# Designing a nanobody against ImmR

The target is the HTH-type transcriptional regulator ImmR from Ruminiclostridium.

Target sequence: MNIGENLKYLRIQRNMTQKEIAKILGVATNTYTQYETNYRQPDIGTLVKLADYYMISLDILVGRMKFTA

Starting nanobody, numbered sequentially along the chain: EVQLVESGGGLVQAGDSLRLSCTASGRTSDILFMAWFRQAPGKEREFVSVILLIFQKTDYADSVRGRFSISADSAKNTVYLQMNSLKPEDTAVYYCAVIDRSSNTVVVSESTMAHWGQGTQVTVSS

Predicted starting complex, target first:
């Protein structure tokens, strides 16, 4: 599942640099850049840190919508 | 805690356009999704369109895809439904509804909506 656009959108709304988010996550800046470009997928632990930081659920972080009858 | 007010319904002819509005008030910061449903006479209420506000991601029922467009103005706590190329089968009461943090779901259905508006009538004559 590719979430790079969601991560970029959330970061830009807070006027943050990739370096600043990478520091929060404890990863190198280029690793975080690779998350935003979908070159690298964050592991589950990193996803939880992002969801906690942005105060949203994992489902919302990945932009999941589900339709049922 | 959340109140929804629809407007913009009316009587039009086939091929016409209408724009519906839904304005939310109250605890609007908790709203995750805003959606439109409709109920034609003698039918069950059906999904029309939805927007996930945080990313402005949209989806549509197949029957309206390409004709209807949902958008949001977050500063006004308002969503719009632009309805183009209207057909008699679009005749229905149109309802605005929301999923908020209290329901905490990404499942979009009639049963998962936390709050409903009173609806606005759209009538499309042939």
């Amino acid at each position: 599942m590719n979430i790079g656009e969601n991560l970029k959108y959330l970061r830009i709304q807070r006027n943050m640099t990739q370096k600043e988010i990478a520091k929060i996550l404890g990863v190198a800046t280029n690793t975080y850049t690779q998350y935003e470009t979908n070159y690298r997928q964050p592991d589950i632990g990193t996803l939880v840190k992002l969801a906690d930081y942005y105060m949203i659920s994992l489902d919302i972080l990945v932009g999941r919508m589900k339709f049922t009858a | 805690e959340v109140q929804l007010v629809e407007s913009g319904g009316g009587l039009v002819q086939a091929g016409d356009s209408l724009r519906l509005s839904c304005t939310a008030s109250g605890r609007t910061s908790d709203i995750l999704f805003m959606a439109w449903f409709r109920q034609a006479p003698g039918k069950e209420r059906e999904f029309v369109s939805v927007i996930l506000l945080i990313f402005q991601k949209t989806d549509y029922a197949d029957s309206v895809r390409g004709r209807f467009s949902i958008s949001a103005d977050s500063a006004k706590n308002t969503v719009y439904l632009q309805m183009n190329s209207l057909k008699p089968e679009d005749t229905a009461v149109y309802y605005c509804a929301v999923i908020d943090r209290s329901s905490n779901t990404v499942v979009v259905s009639e049963s998962t909506m936390a709050h409903w508006g009173q609806g606005t009538q759209v009538t499309v004559s042939s």

Every structure and outcome here comes from computation, not measurement.

## 1. R101L and V107S

Q: Do R101L and V107S give better predicted affinity than the starting design has?

A: No, poorer, so the start remains the current lead. Binder Arg101 hydrogen-bonds to the backbone of target Met55, and binder Val107 rests against target Lys66 and Thr68. Leucine cannot make that bond and serine offers less nonpolar surface. Either could matter, but the variant cannot be placed reliably.

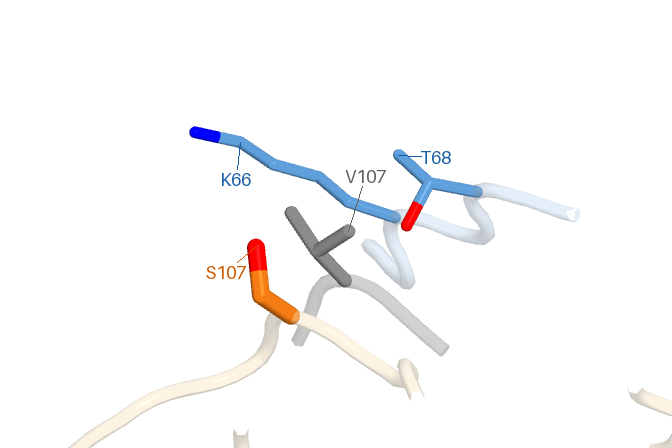
V107S beside target Lys66 and Thr68, with the old side chain gray, the new one orange and target residues blue. Here and below, any dashes link polar atoms that lie close in one sampled model; the description keeps to bonds found in a majority of the models.

## 2. S109D

Q: Is S109D likely to reinforce the interaction?

A: Yes, reinforcement is predicted, and this variant becomes the current lead. In the binder's CDR3, Ser109 only grazes target Thr68, whereas Asp109 hydrogen-bonds to it. The longer side chain probably brings an acceptor within reach.

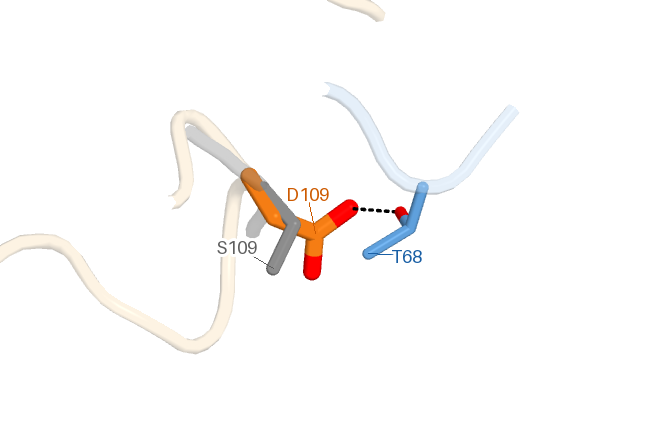
S109D beside target Thr68.

## 3. I54K and R101L

Q: What do I54K and R101L do to affinity?

A: They lower predicted affinity sharply and are dropped. Ile54, in the binder's CDR2, sits against target Leu10 and Ile56, while binder Arg101 now only brushes target Met55 and Ile56. No dependable pose emerges. A charge on that hydrophobic patch is a plausible cause, though R101L may contribute.

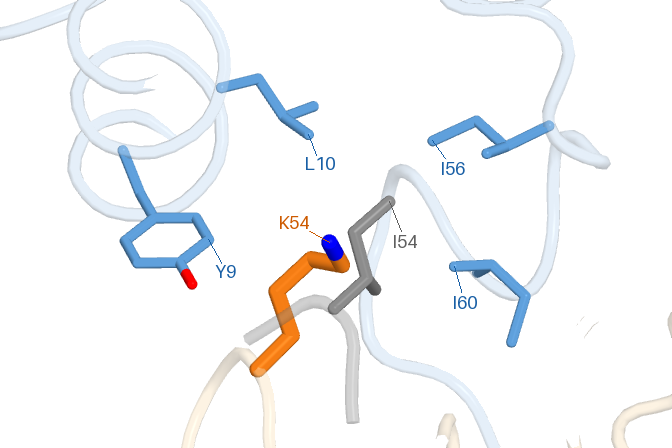
I54K with target Tyr9, Leu10, Ile56 and Ile60.

## 4. F55R

Q: Does the F55R variant show enhanced affinity over the current lead?

A: No, predicted affinity is greatly diminished. Binder Phe55 nestles among target Asn6, Tyr9, Leu10, Leu61 and Gly63. With arginine, the binder's placement becomes uncertain, suggesting that this largely nonpolar site accepts a charge poorly.

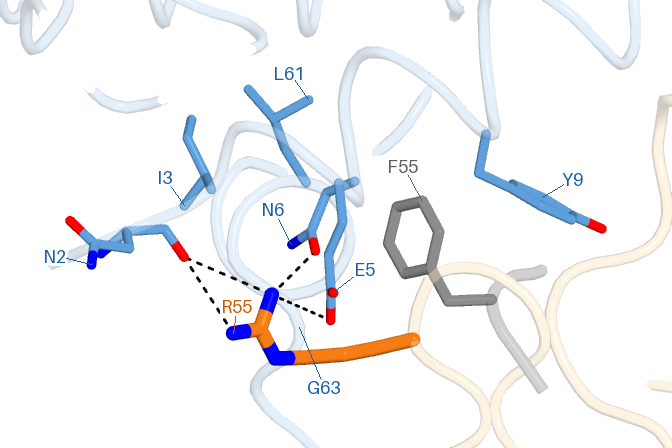
F55R with target Asn6, Tyr9, Leu61 and Gly63.

## 5. F55Q

Q: Does the F55Q variant enhance binding?

A: No, it reduces predicted binding. Of the ring's target partners, glutamine keeps only Asn6. Other contacts rearrange, and binder Asp109 loses its bond to target Thr68. Even an uncharged polar group seems a poor substitute for hydrophobic surface here.

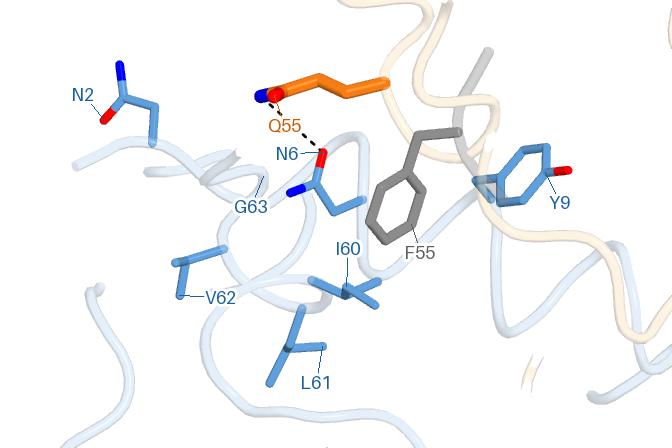
F55Q with target Asn6, Tyr9, Leu61 and Gly63.

## 6. R101K and D109E

Q: Do R101K and D109E give better affinity than the current lead has?

A: No, predicted affinity is about equal, so neither is kept. Binder Glu109 preserves the hydrogen bond to target Thr68. Binder Lys101 finds no lasting partner, but the arginine's contacts were already faint. Both mutations conserve charge, which may explain the tolerance, although binder Val106 loses touch with target Ile60.

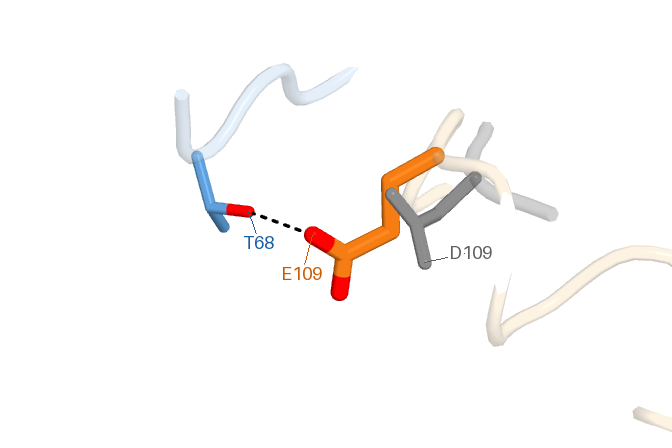
D109E beside target Thr68.

## 7. F33V

Q: Is the interaction likely to be reinforced by F33V?

A: No, it is predicted to be undermined. Phe33, in the binder's CDR1, lies against target Ile60 and Met65. Valine is probably too short to span these hydrophobic side chains, though the variant gives no trustworthy pose to inspect.

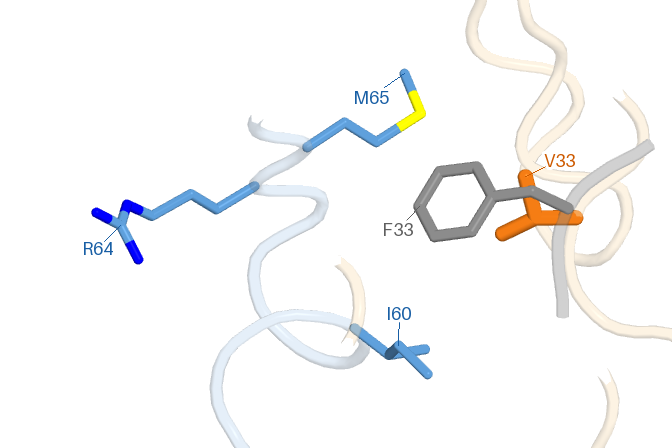
F33V with target Ile60, Arg64 and Met65.

## 8. L52V and D59A

Q: How do L52V and D59A affect affinity?

A: Predicted affinity falls steeply. In the current lead, binder Leu52 meets target Gly63 and binder Asp59 meets target Phe67. Shortening both CDR2 side chains may remove support at separate spots. The variant has no convincing pose, and neither mutation can be blamed alone.

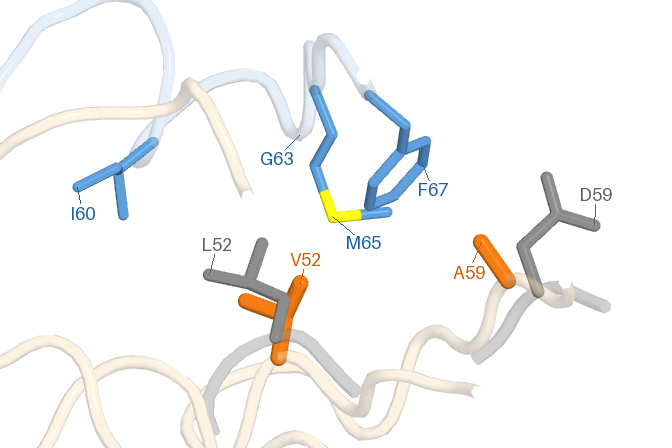
L52V and D59A with target Ile60, Gly63, Met65 and Phe67.

## 9. F55L and V107Q

Q: Does the variant with F55L and V107Q show enhanced affinity?

A: Yes, predicted affinity is enhanced, making this the current lead. Binder Leu55 stays hydrophobic and retains target Asn6 and Leu10, giving up the ring's other partners. Binder Gln107 keeps valine's contact with target Lys66 and adds a hydrogen bond to Thr68.

Nearby, binder Leu52 gains target Ile60, binder Gln56 gains target Tyr9, and binder Lys57 trades target Gly63 and Met65 for a hydrogen bond to Asn6. The benefit could come from either mutation or both.

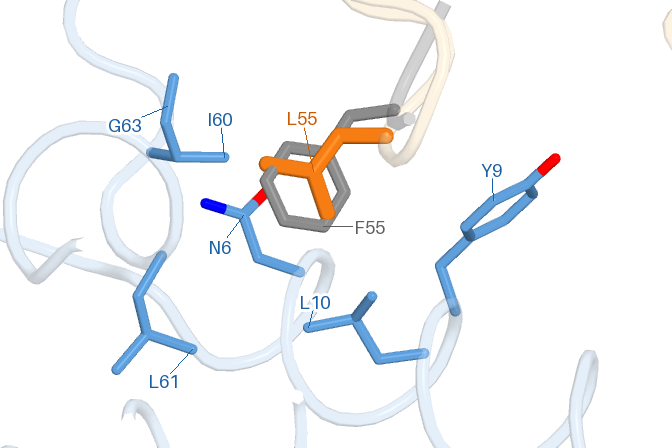
F55L with target Asn6, Tyr9, Leu10 and Leu61.

## 10. T58F and V108D

Q: Do T58F and V108D enhance binding?

A: No, they greatly reduce predicted binding. Binder Thr58 only skims target Met65, but binder Val108 pairs its backbone with target Lys66 and leans on Phe67. The variant cannot be positioned with confidence. A carboxylate beside that ring may be costly, as may extra bulk at binder position 58.

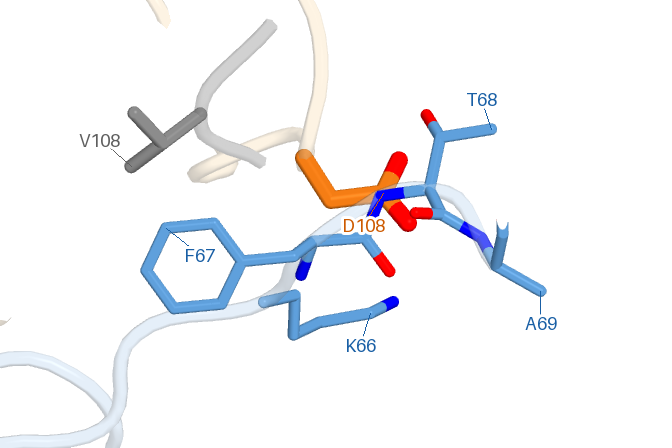
V108D laid onto the earlier design's pose, with target Lys66, Phe67, Thr68 and Ala69.

## 11. L55K

Q: Does L55K give better affinity than the current lead has?

A: No, predicted affinity is far poorer. Binder Leu55 touches target Asn6 and Leu10, and lysine leaves the complex without a reliable arrangement. As with arginine, positive charge appears ill suited to this site.

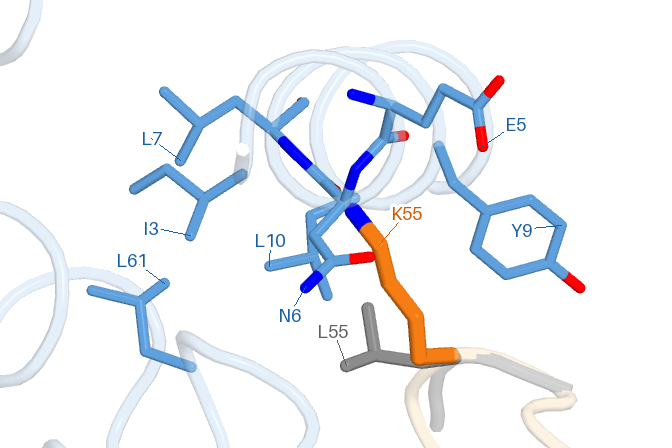
L55K laid onto the earlier design's pose, with target Asn6, Tyr9, Leu10 and Leu61.

## 12. I54V and Q56G

Q: Are I54V and Q56G likely to reinforce the interaction?

A: No, they are expected to undermine it. Binder Ile54 presses on target Leu10, and binder Gln56 on target Tyr9. Their smaller replacements make only glancing contact, suggesting that CDR2 needs enough bulk to cover this target helix.

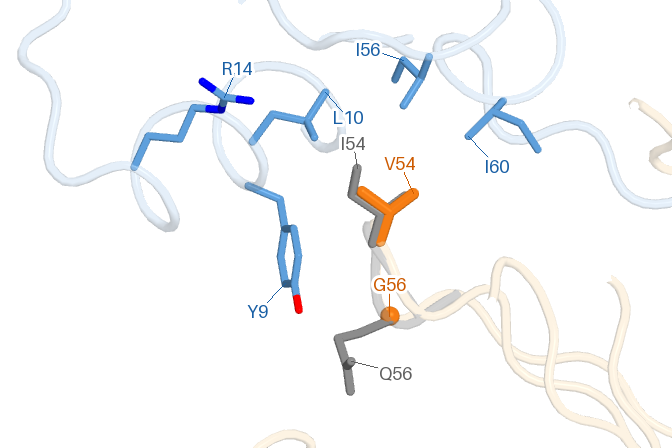
I54V and Q56G with target Tyr9, Leu10 and Ile60.

## 13. V108L

Q: What does V108L do to affinity?

A: It lowers predicted affinity. Binder Leu108 keeps the backbone bond to target Lys66 and the contact with Phe67, and also reaches Met65. However, binder Leu52, Val106 and Gln107 lose their packing against target Gly63, Ile60 and Lys66, respectively. The larger side chain may disturb the surrounding fit.

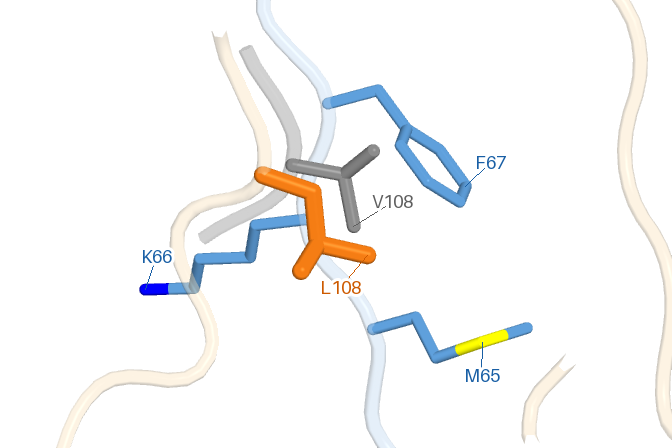
V108L with target Met65, Lys66 and Phe67.

## 14. F33W and L52N

Q: Does the variant with F33W and L52N show enhanced affinity?

A: No, predicted affinity is severely diminished. Binder Phe33 contacts target Ile60 and Met65, while binder Leu52 contacts target Ile60 and Gly63. Tryptophan may crowd this patch and asparagine may be too polar for it, but no credible pose is available to check.

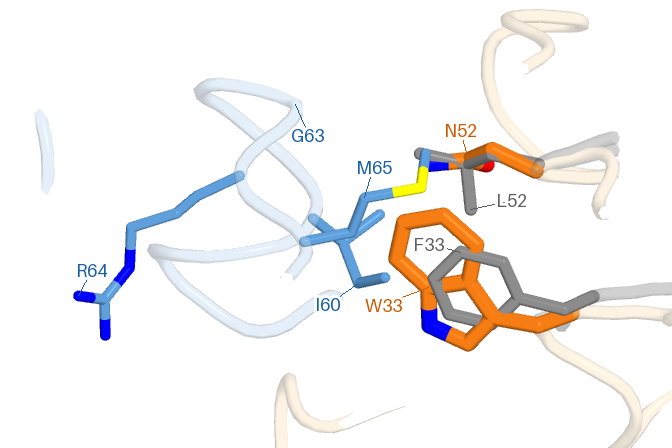
F33W and L52N with target Ile60, Gly63 and Met65.

## 15. Q107R and D109E

Q: Do Q107R and D109E enhance binding?

A: No, they reduce predicted binding. Both binder positions lose their hydrogen bonds to target Thr68, and binder Val50 and Val108 slip off target Phe67. Binder Arg107 scarcely reaches target Lys66, perhaps because like charges repel. D109E is tolerated alongside R101K, which casts suspicion on Q107R without isolating it.

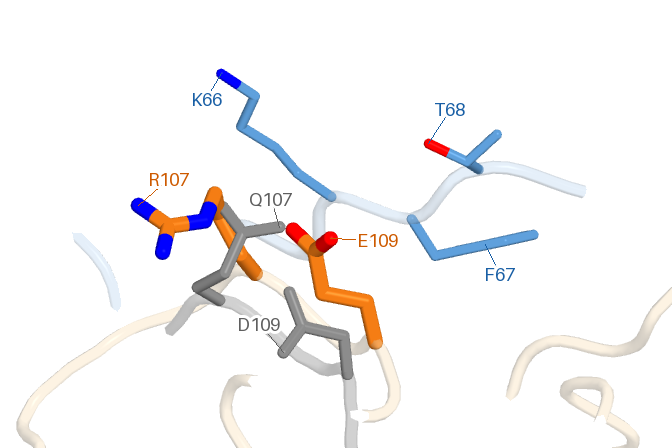
Q107R and D109E with target Lys66, Phe67 and Thr68.

## 16. T58G

Q: Does T58G give better affinity than the current lead has?

A: Yes, predicted affinity is better, and T58G is carried forward. Binder Thr58 hardly meets target Met65, and glycine has no steady partner. Binder Val106, Gln107 and Val108 even lose interactions with target Ile60, Thr68 and Phe67, respectively. The contacts do not explain this gain.

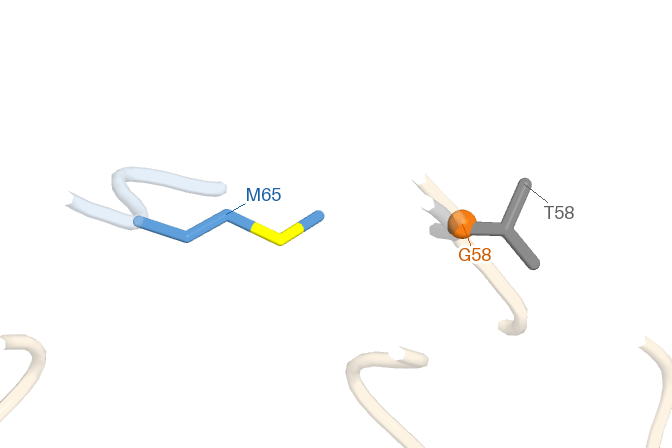
T58G beside target Met65.

## 17. K57W

Q: Is K57W likely to reinforce the interaction?

A: No, it is predicted to undermine it badly. In the current lead, binder Lys57 lies along target Met65. The tryptophan variant has no well-defined pose, possibly because a rigid ring cannot fit where a flexible chain does.

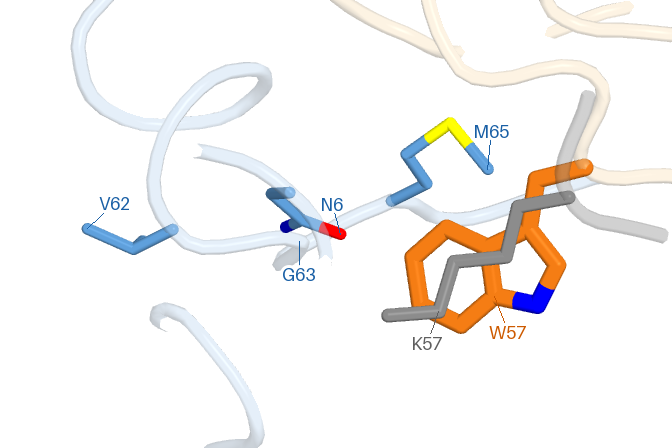
K57W with target Asn6, Val62, Gly63 and Met65.

## 18. D59G and V106I

Q: What do D59G and V106I do to affinity?

A: They raise predicted affinity, and both are kept. Binder Asp59 rests on target Phe67, whereas glycine only grazes it and Met65. Like the valine it replaces, binder Ile106 contacts target Asp59, Arg64 and Lys66 and pairs with the Lys66 backbone. These contacts reveal neither why the pair helps nor which mutation matters.

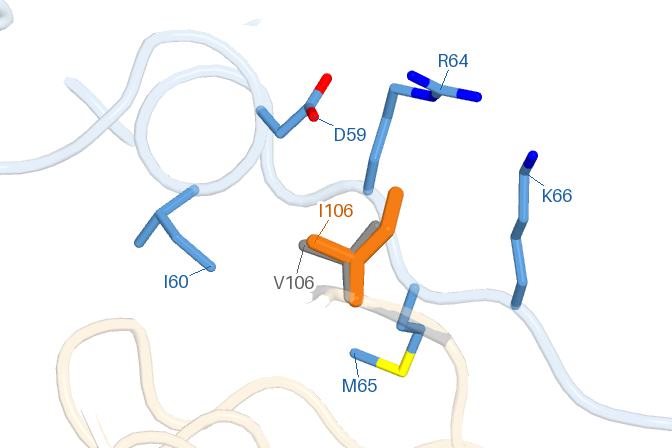
V106I with target Asp59, Arg64 and Lys66.

## What ImmR wants from a binder

The best design carries F55L, T58G, D59G, V106I, V107Q and S109D. It is predicted to bind far better than the start, with a confidently modelled interface.

Final sequence: EVQLVESGGGLVQAGDSLRLSCTASGRTSDILFMAWFRQAPGKEREFVSVILLILQKGGYADSVRGRFSISADSAKNTVYLQMNSLKPEDTAVYYCAVIDRSSNTIQVDESTMAHWGQGTQVTVSS

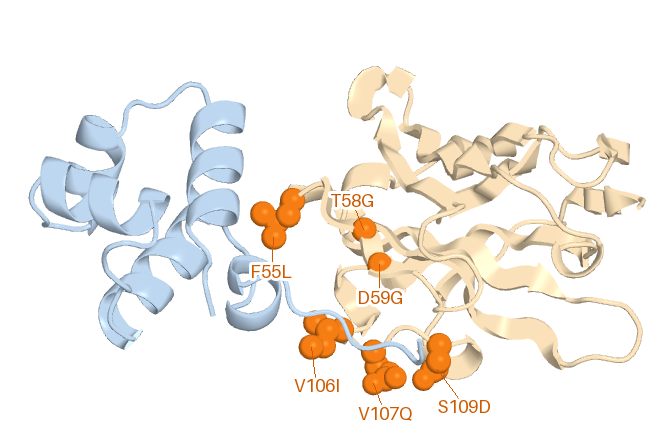
The final complex, with the target pale blue, the binder pale orange and side chains that differ from the start as orange spheres.

The predictions favor a hydrophobic binder face: Phe33 and Leu52 around target Ile60, Ile54 and Leu55 against target Leu10, and Phe47 and Val50 against target Phe67. They also favor beta-branched residues at binder positions 106 and 108, whose backbones pair with target Lys66.

Polar side chains appear to suit the edges, with binder Gln56 beside target Tyr9, binder Arg101 at the backbone of target Met55, and binder Gln107 and Asp109 near target Thr68, although the Thr68 bonds do not persist in the final model. Glycine is favored at binder position 58, and at 59 when paired with V106I.

The predictions disfavor positive charge or glutamine at binder position 55, valine at 33, tryptophan at 57 and leucine at 108. Charge at 54 or 108 and replacement of Leu52 also look risky, though that evidence comes only from paired mutations.